User: The target is a LytTR family two-component transcriptional regulator from Flavobacteriaceae: MNIYIVEDDIFHLEDIKISLEELGYFCIGSSDDPFEAQEQIGELKPDAVILDIHLKGKESGIELGNKIKTLYEIPVFFATSDNDKDVMSKAANINPAAYLTKPINKDDLQAALILAQKQEINSGKNATSEPENIFVKSGNKLIKVNLNSILFAHTDSKNYCSIVTTDHKKLSVRYSILKLSKKLQSLEFVQTHRSYIINWNKIDSLHEYDQTIEIQGHHIPIGRTFKEYIYKRLKVI

The starting design is a 69-residue minibinder: SYLTPEQQDRAARRAYIYAMNNNYEDSISLQRYLIRKTEDPADREELEAMLEDVQNAYEEYLADVEAQQ

Computed backbone of the complex, before any changes:
């Protein structure tokens, strides 16, 4: 299930992303601007939208929510605070799928998304729209790369990274690891270390003693800044 | 006084999130504060490396913005 998030508080956004990932959902995109969000939602066609009622201190979230429901027929979940009583009356007129009270807790998010999935099944709509391929600039040409072929990426130098694929090829890109992380953040790629980004779907094992992730014989380190996020994202039984 | 391990981890994560959202000035400011308030020399060295990475990414970002003009 692909989720689009419209939120202007970057810490709230990251908390929602973490909760979605723990529940097995995907953030396909996000924005803090209602006009950018409307355009991206039309292109990405998410299965649901989580939408802050107050974007940049205005009530523009309600207007955006109405457009999303009427133009794209996508379920909308409003994020709201305790003091939005007058605004909630206006929001009720667009009949959102649910209200989520900030700070959004994981259980409430899960319950709301399960209900939206039931509505999606009843409508016969069950499509996931994730890009299969990206184009990577290498020298004078753009190389088509299947996302499922990417194992991990690492820094080579200040402004260069290597992307390692399943056929053991390395593709050099002129990006810092932070820029590459931003390009990949709406896909199942996670930074594990100041020098490494991995494809989450390719993890074979995590070695707790060494603080490394193994992907097809490669050993990728887990840095301290990233450790808590990686462990929270794991589904350990 | 120095930050607790929980405060250090929270601050480091916040600084990373700032950088990921192109808020480089707040990221750098928070990382400098975090380094100053971290007692363990090995932890400080790692945090200083992270700060350098963000400063490099900021230069990259500014160059990209200039090139689009």
């Amino acid at each position: 299930m692909n989720i689009y998030i419209v939120e202007d508080d970057i810490f709230h956004l990251e908390d929602i992303k973490i909760s979605l990932e723990e529940l097995g959902y995907f953030c396909i995109g996000s924005s803090d601007d209602p006009f950018e969000a409307q355009e991206q939602i039309g292109e990405l066609k998410p299965d649901a939208v989580i939408l802050d009622i107050h974007l940049k201190g205005k009530e523009s979230g309600i207007e955006l929510g109405n457009k999303i429901k009427t133009l794209y027929e996508i379920p909308v979940f409003f994020a709201t605070s305790d003091n939005d009583k007058d605004v909630m009356s206006k929001a009720a007129n667009i009949n959102p799928a649910a209200y989520l009270t900030k700070p959004i807790n994981k259980d409430d998010l899960q319950a709301a998304l399960i209900l939206a999935q039931k509505q999606e099944i009843n409508s016969g709509k069950n499509a996931t729209s994730e890009p299969e391929n990206i184009f990577v600039k290498s020298g004078n040409k753009l190389i088509k790369v299947n996302l499922n072929s990417i194992l991990f990426a690492h820094t080579d130098s200040k402004n260069y990274c290597s992307i390692v694929t399943t056929d053991h090829k390395k593709l050099s890109v002129r990006y810092s690891i932070l820029k590459l992380s931003k390009k990949l953040q709406s896909l199942e790629f996670v930074q594990t270390h100041r020098s490494y980004i991995i494809n989450w779907n390719k993890i074979d094992s995590l070695h707790e003693y060494d603080q490394t992730i193994e992907i097809q014989g490669h050993h990728i380190p887990i840095g301290r800044t990233f450790k808590e996020y990686i462990y929270k994202r794991l589904k350990v039984i | 006084s120095y930050l607790t391990p929980e405060q250090q981890d929270r601050a480091a994560r916040r600084a990373y999130i700032y950088a990921m959202n192109n808020n480089y000035e707040d990221s750098i400011s928070l990382q400098r504060y975090l380094i100053r308030k971290t007692e363990d020399p090995a932890d400080r060295e790692e945090l200083e490396a992270m700060l350098e990475d963000v400063q490099n990414a900021y230069e990259e970002y500014l160059a990209d913005v200039e090139a689009q003009q």

Where does it sit?

Reply: Binder helices 1 and 3 lie across target L178, T225, F226 and Y229, a patch bordered by the positively charged K158, K179, K182, R194 and R224. All structures and outcomes here are computed predictions, with no lab measurement behind them. Each mutant is compared with the parent, the best design so far.

User: What do R13W, Y18R and E45A do together?

Reply: Binder R13 rests against target Y229 and binder Y18 against target I10, while E45 has no lasting contact. Predicted affinity is far lower. The mutant cannot be placed reliably, so there are no new contacts to show which substitution is responsible.

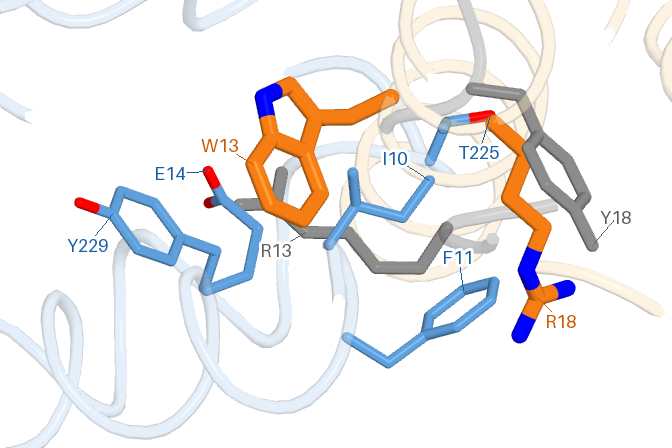
R13W and Y18R are overlaid on the parent's pose near target I10, F11, E14, T225 and Y229, with old side chains gray, new ones orange and target residues blue. The close-ups each come from a single predicted structure, whose polar contacts are dashed; the discussion ignores those that don't recur across predictions.

User: How about R14N, Y18V and A57M?

Reply: Binder R14 has no regular partner, while Y18 and A57 touch target I10 and L178, respectively. This mutant is expected to be a weaker binder, and its position is uncertain. Both mutants so far replace Y18, which may mean the ring is useful, though neither isolates it.

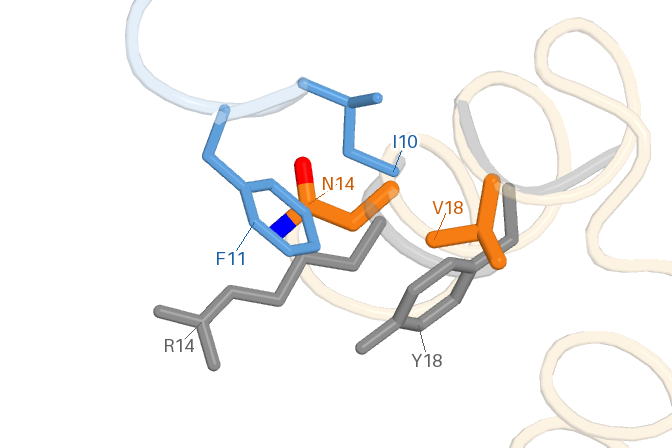
R14N and Y18V appear on the parent's pose beside target I10 and F11.

User: And Y24F alone?

Reply: Y24, in binder helix 2, hydrogen bonds to target K182. Removing its hydroxyl is predicted to boost binding. F24 only grazes the lysine, and the binder shifts. Losing a bond does not explain the gain, although the shift may allow a better overall fit. This mutant becomes the parent.

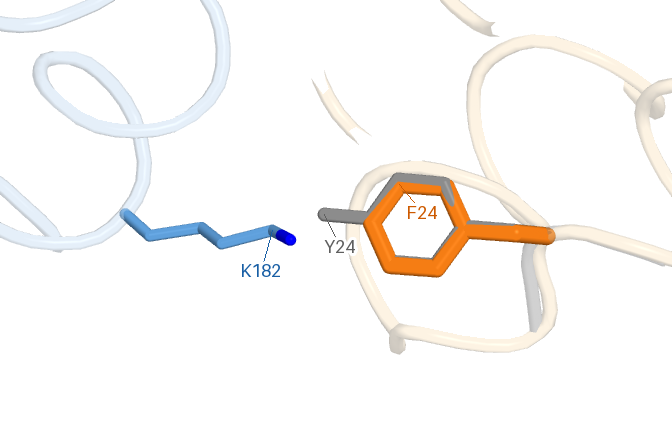
Y24F is shown by target K182, with the old binder overlaid on the new pose.

User: What happens with A49Q?

Reply: A49, in binder helix 3, sits against target R194. The substitution is predicted to destabilize the complex greatly, and no dependable pose emerges. Glutamine probably needs more room than this spot offers.

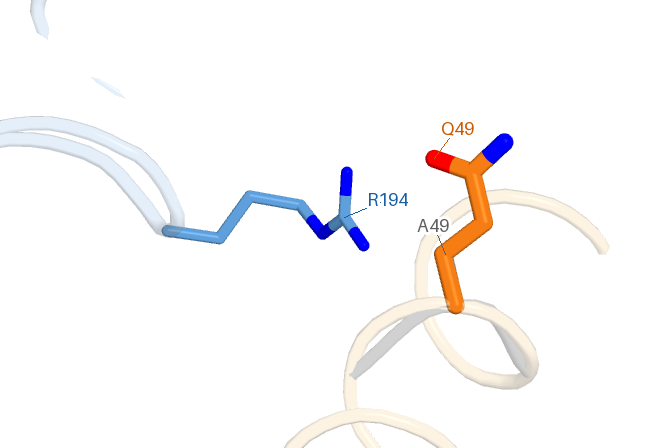
A49Q is set onto the parent's pose next to target R194.

User: What if F24Y is paired with N56D?

Reply: Binder F24 skims target K182. Binder N56 lies against target K158 and hydrogen bonds to its backbone and to target N159. The pair is expected to reduce affinity. Y24 regains its bond to K182, while D56 trades the asparagine's hydrogen bonds for a salt bridge with K158. Undoing Y24F could account for the loss, so the effect of N56D is unclear.

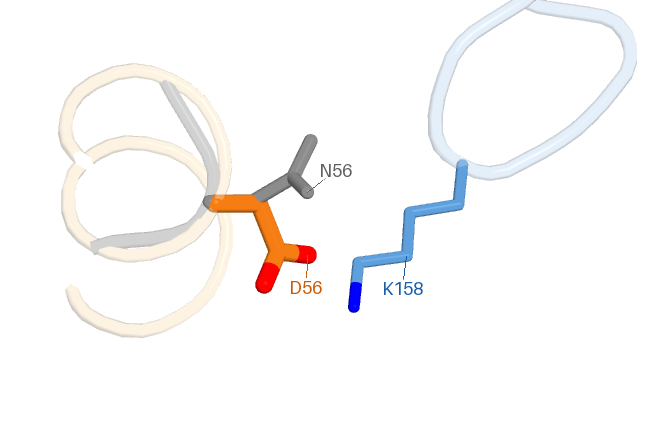
N56D faces target K158, with the old binder placed on the new pose.

User: How does A12K fare?

Reply: A12, in binder helix 1, nestles against target T225. With lysine there, predicted affinity is much lower, and the binder has no clear placement. A long side chain likely crowds this close contact, and its positive charge may also repel target R224.

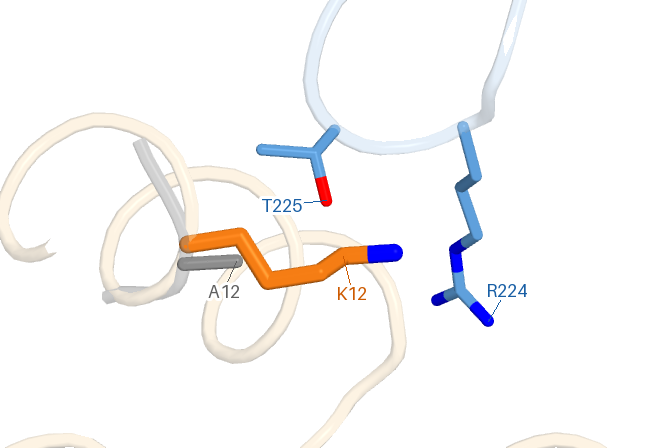
A12K is drawn on the parent's pose with target R224 and T225.

User: What about R13E with N56D?

Reply: Binder R13 leans on target Y229, and binder N56 bonds to target K158 and N159. The combination is predicted to diminish binding sharply, leaving no trustworthy contacts to inspect. Glutamate may cover the aromatic ring less well than arginine's long chain and flat tip, but neither substitution is tested alone.

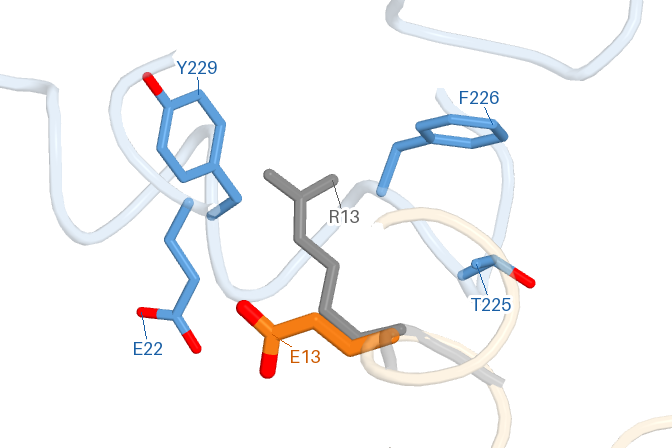
R13E appears on the parent's pose among target E22, T225, F226 and Y229.

User: What does N22W do?

Reply: N22, in the loop after binder helix 1, hydrogen bonds to target K182. The mutant is expected to be a far weaker binder, and its pose is unresolved. Tryptophan has no side-chain oxygen to accept a bond from lysine, and its bulk may not fit the loop.

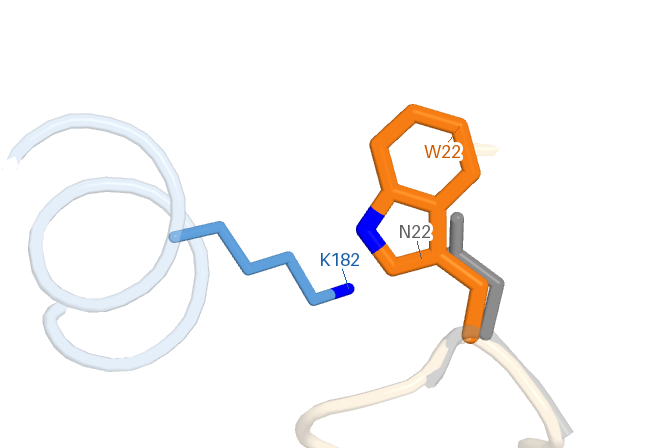
N22W is superimposed on the parent's pose beside target K182.

User: And R13M, I17K and A57L together?

Reply: Binder R13 meets target Y229, binder I17 has no consistent partner, and binder A57 meets target L178. Predicted affinity is about the same, so the parent stays.

In a shifted pose, M13 reaches target F226 as well as Y229, K17 brushes Y229, and L57 touches target L178 and K179. Elsewhere, binder Y16 gains a hydrogen bond to target S181, while binder A19 loses its backbone bond to target K182. Such gains and losses plausibly cancel.

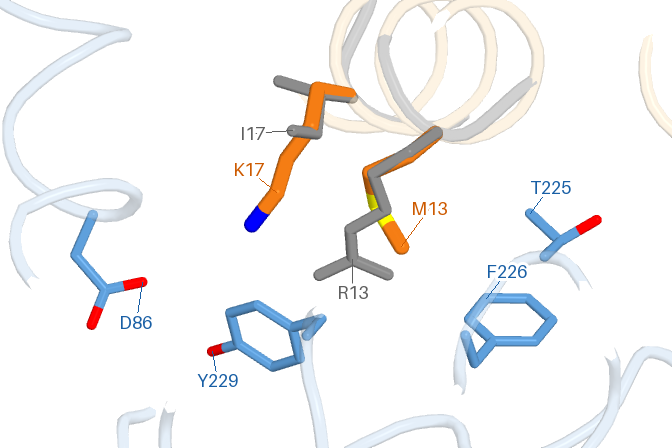
R13M and I17K are shown in the new pose with target D86, T225, F226 and Y229.

User: What comes of Y16I plus N56L?

Reply: Binder Y16 lies among target L178, Q191 and F226 and hydrogen bonds to Q191. Binder N56 bonds to target K158 and N159. These substitutions are expected to reduce affinity severely, and no convincing complex results. Isoleucine lacks tyrosine's reach and hydroxyl, and leucine cannot make asparagine's side-chain bonds, so either could be responsible.

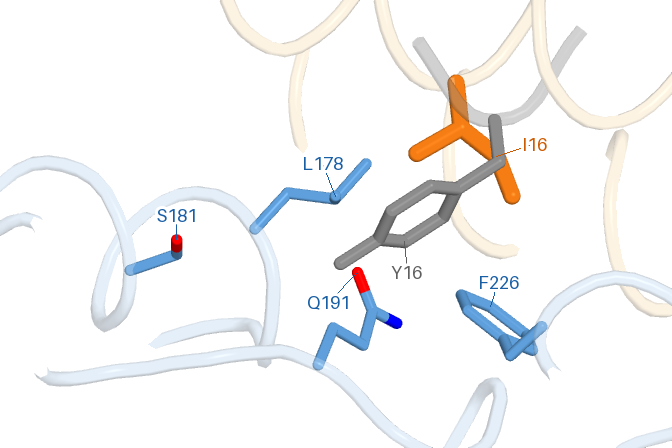
Y16I is shown with target L178, S181, Q191 and F226.

User: How does D64E compare?

Reply: D64, in binder helix 3, forms a salt bridge with target K179. Lengthening it is predicted to diminish binding. E64 keeps the bridge, so the contacts do not explain the loss. Perhaps the more flexible side chain costs more to hold in place.

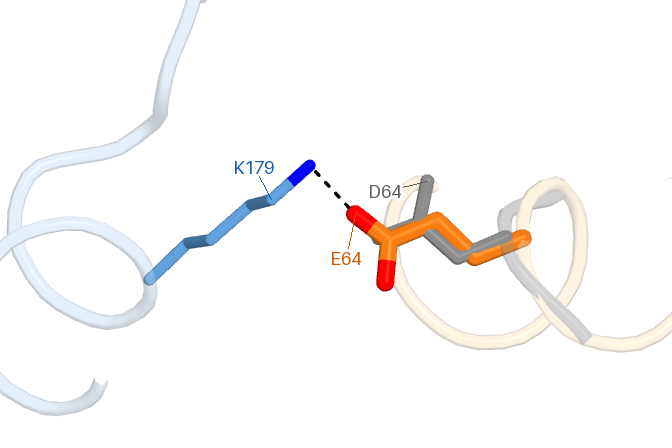
D64E sits by target K179, with the old binder overlaid on the new pose.

User: And D53T?

Reply: D53, on the same binder helix, makes a salt bridge with target R194. Predicted affinity is far lower with threonine, and the binding geometry becomes uncertain. The likely cause is the missing negative charge, though a side chain branched next to the backbone may also weaken the helix.

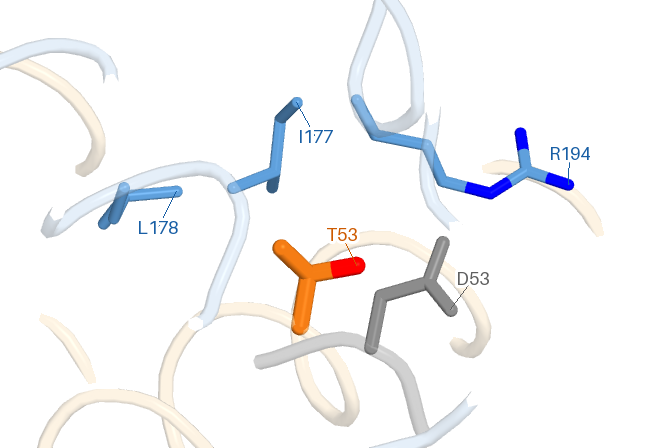
D53T is pictured with target I177, L178 and R194.

User: What do Q8F and M50I do?

Reply: Binder Q8 hydrogen bonds to target R224, and binder M50 touches target R194, T225 and F226. Together the substitutions are predicted to stabilize the complex, and both pass into the parent.

F8 lies against R224 and T225, while I50 keeps R194 and T225 but leaves F226. Binder D43 and E46 gain packing against target R224 and G223, respectively, and binder Y16 loses touch with target L178. Snugger packing around T225 may be the reason, but the credit cannot be divided.

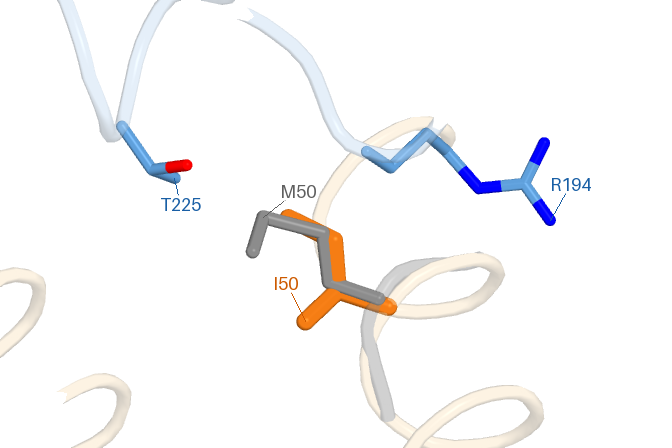
M50I is shown in the new pose beside target R194 and T225.

User: What about F8Q, R13W and N23L?

Reply: Binder F8 covers target R224 and T225, binder R13 contacts target Y229, and N23 in the binder's loop has no steady partner. This set is expected to enhance affinity, making it the new parent.

The binder shifts, and Q8 recovers its hydrogen bond to R224. W13 meets target F26, F226 and Y229, L23 reaches target E43 and L44, and Y16 returns to target L178. Tryptophan's broad ring plausibly suits the aromatic cluster, while leucine extends the interface, though neither is isolated. R13W also occurs in the first mutant, so that loss may reflect its companion substitutions or the different parent.

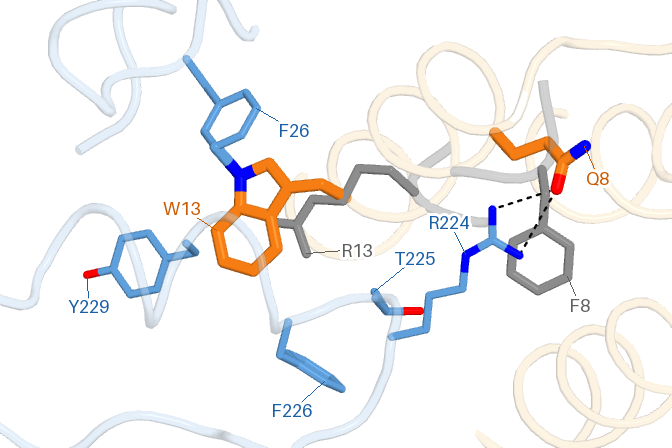
R13W and F8Q appear with target F26, R224, T225, F226 and Y229.

User: How do Y16R and D43L fare?

Reply: Binder Y16 now contacts target L178, Q191 and F226, with hydrogen bonds to S181 and Q191. Binder D43 forms a salt bridge with target R224. The mutant is expected to be a much weaker binder, with no reliable pose, and is not kept. Arginine brings charge into a partly nonpolar site and leucine cannot form the bridge, so both may contribute.

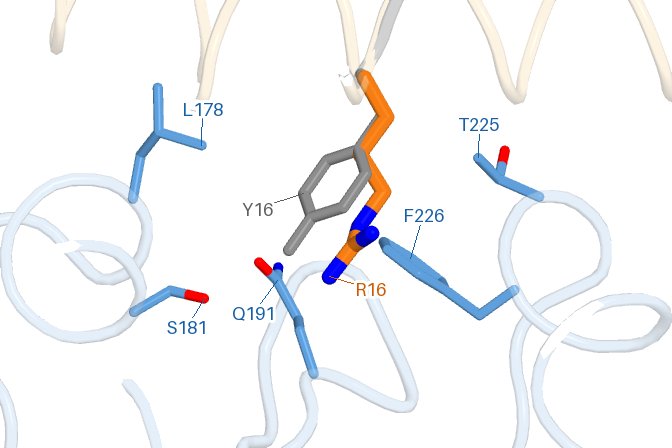
Y16R is placed on the parent's pose amid target L178, S181, Q191, T225 and F226.

User: Which design ranks highest overall?

Reply: The one that differs from the start by R13W, N23L, Y24F and M50I, with far higher predicted affinity: SYLTPEQQDRAAWRAYIYAMNNLFEDSISLQRYLIRKTEDPADREELEAILEDVQNAYEEYLADVEAQQ

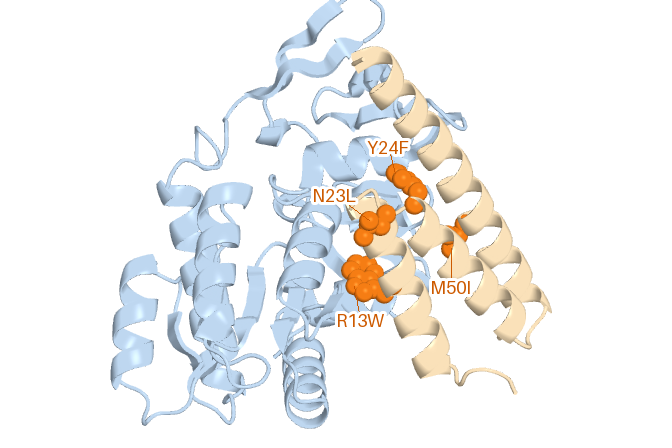
The whole complex shows the target in pale blue and the binder in pale orange, with R13W, N23L, Y24F and M50I as orange spheres.

User: What does this target want from a binder?

Reply: The predictions favor an aromatic center on binder helix 1, with W13 against target F26, F226 and Y229, and Y16 both packing and hydrogen bonding near target Q191. Nonpolar binder residues surround it, including M20 by target K182, L23 by target L44 and I50 by target R194. At binder position 24, phenylalanine is preferred to tyrosine.

The target's positive border is met by binder D9 and D43 at R224, D53 at R194, and E60 and D64 at K179. Binder N22 and N56 add hydrogen bonds at target K182 and K158.

Single substitutions argue against lysine at binder position 12, glutamine at 49 and tryptophan at 22, suggesting those side chains should stay small. They also favor aspartate over threonine at 53 and over glutamate at 64. Replacing binder Y16, Y18, D43 or N56 looks risky too, though that evidence, like the support for W13, L23 and I50, comes only from combined substitutions.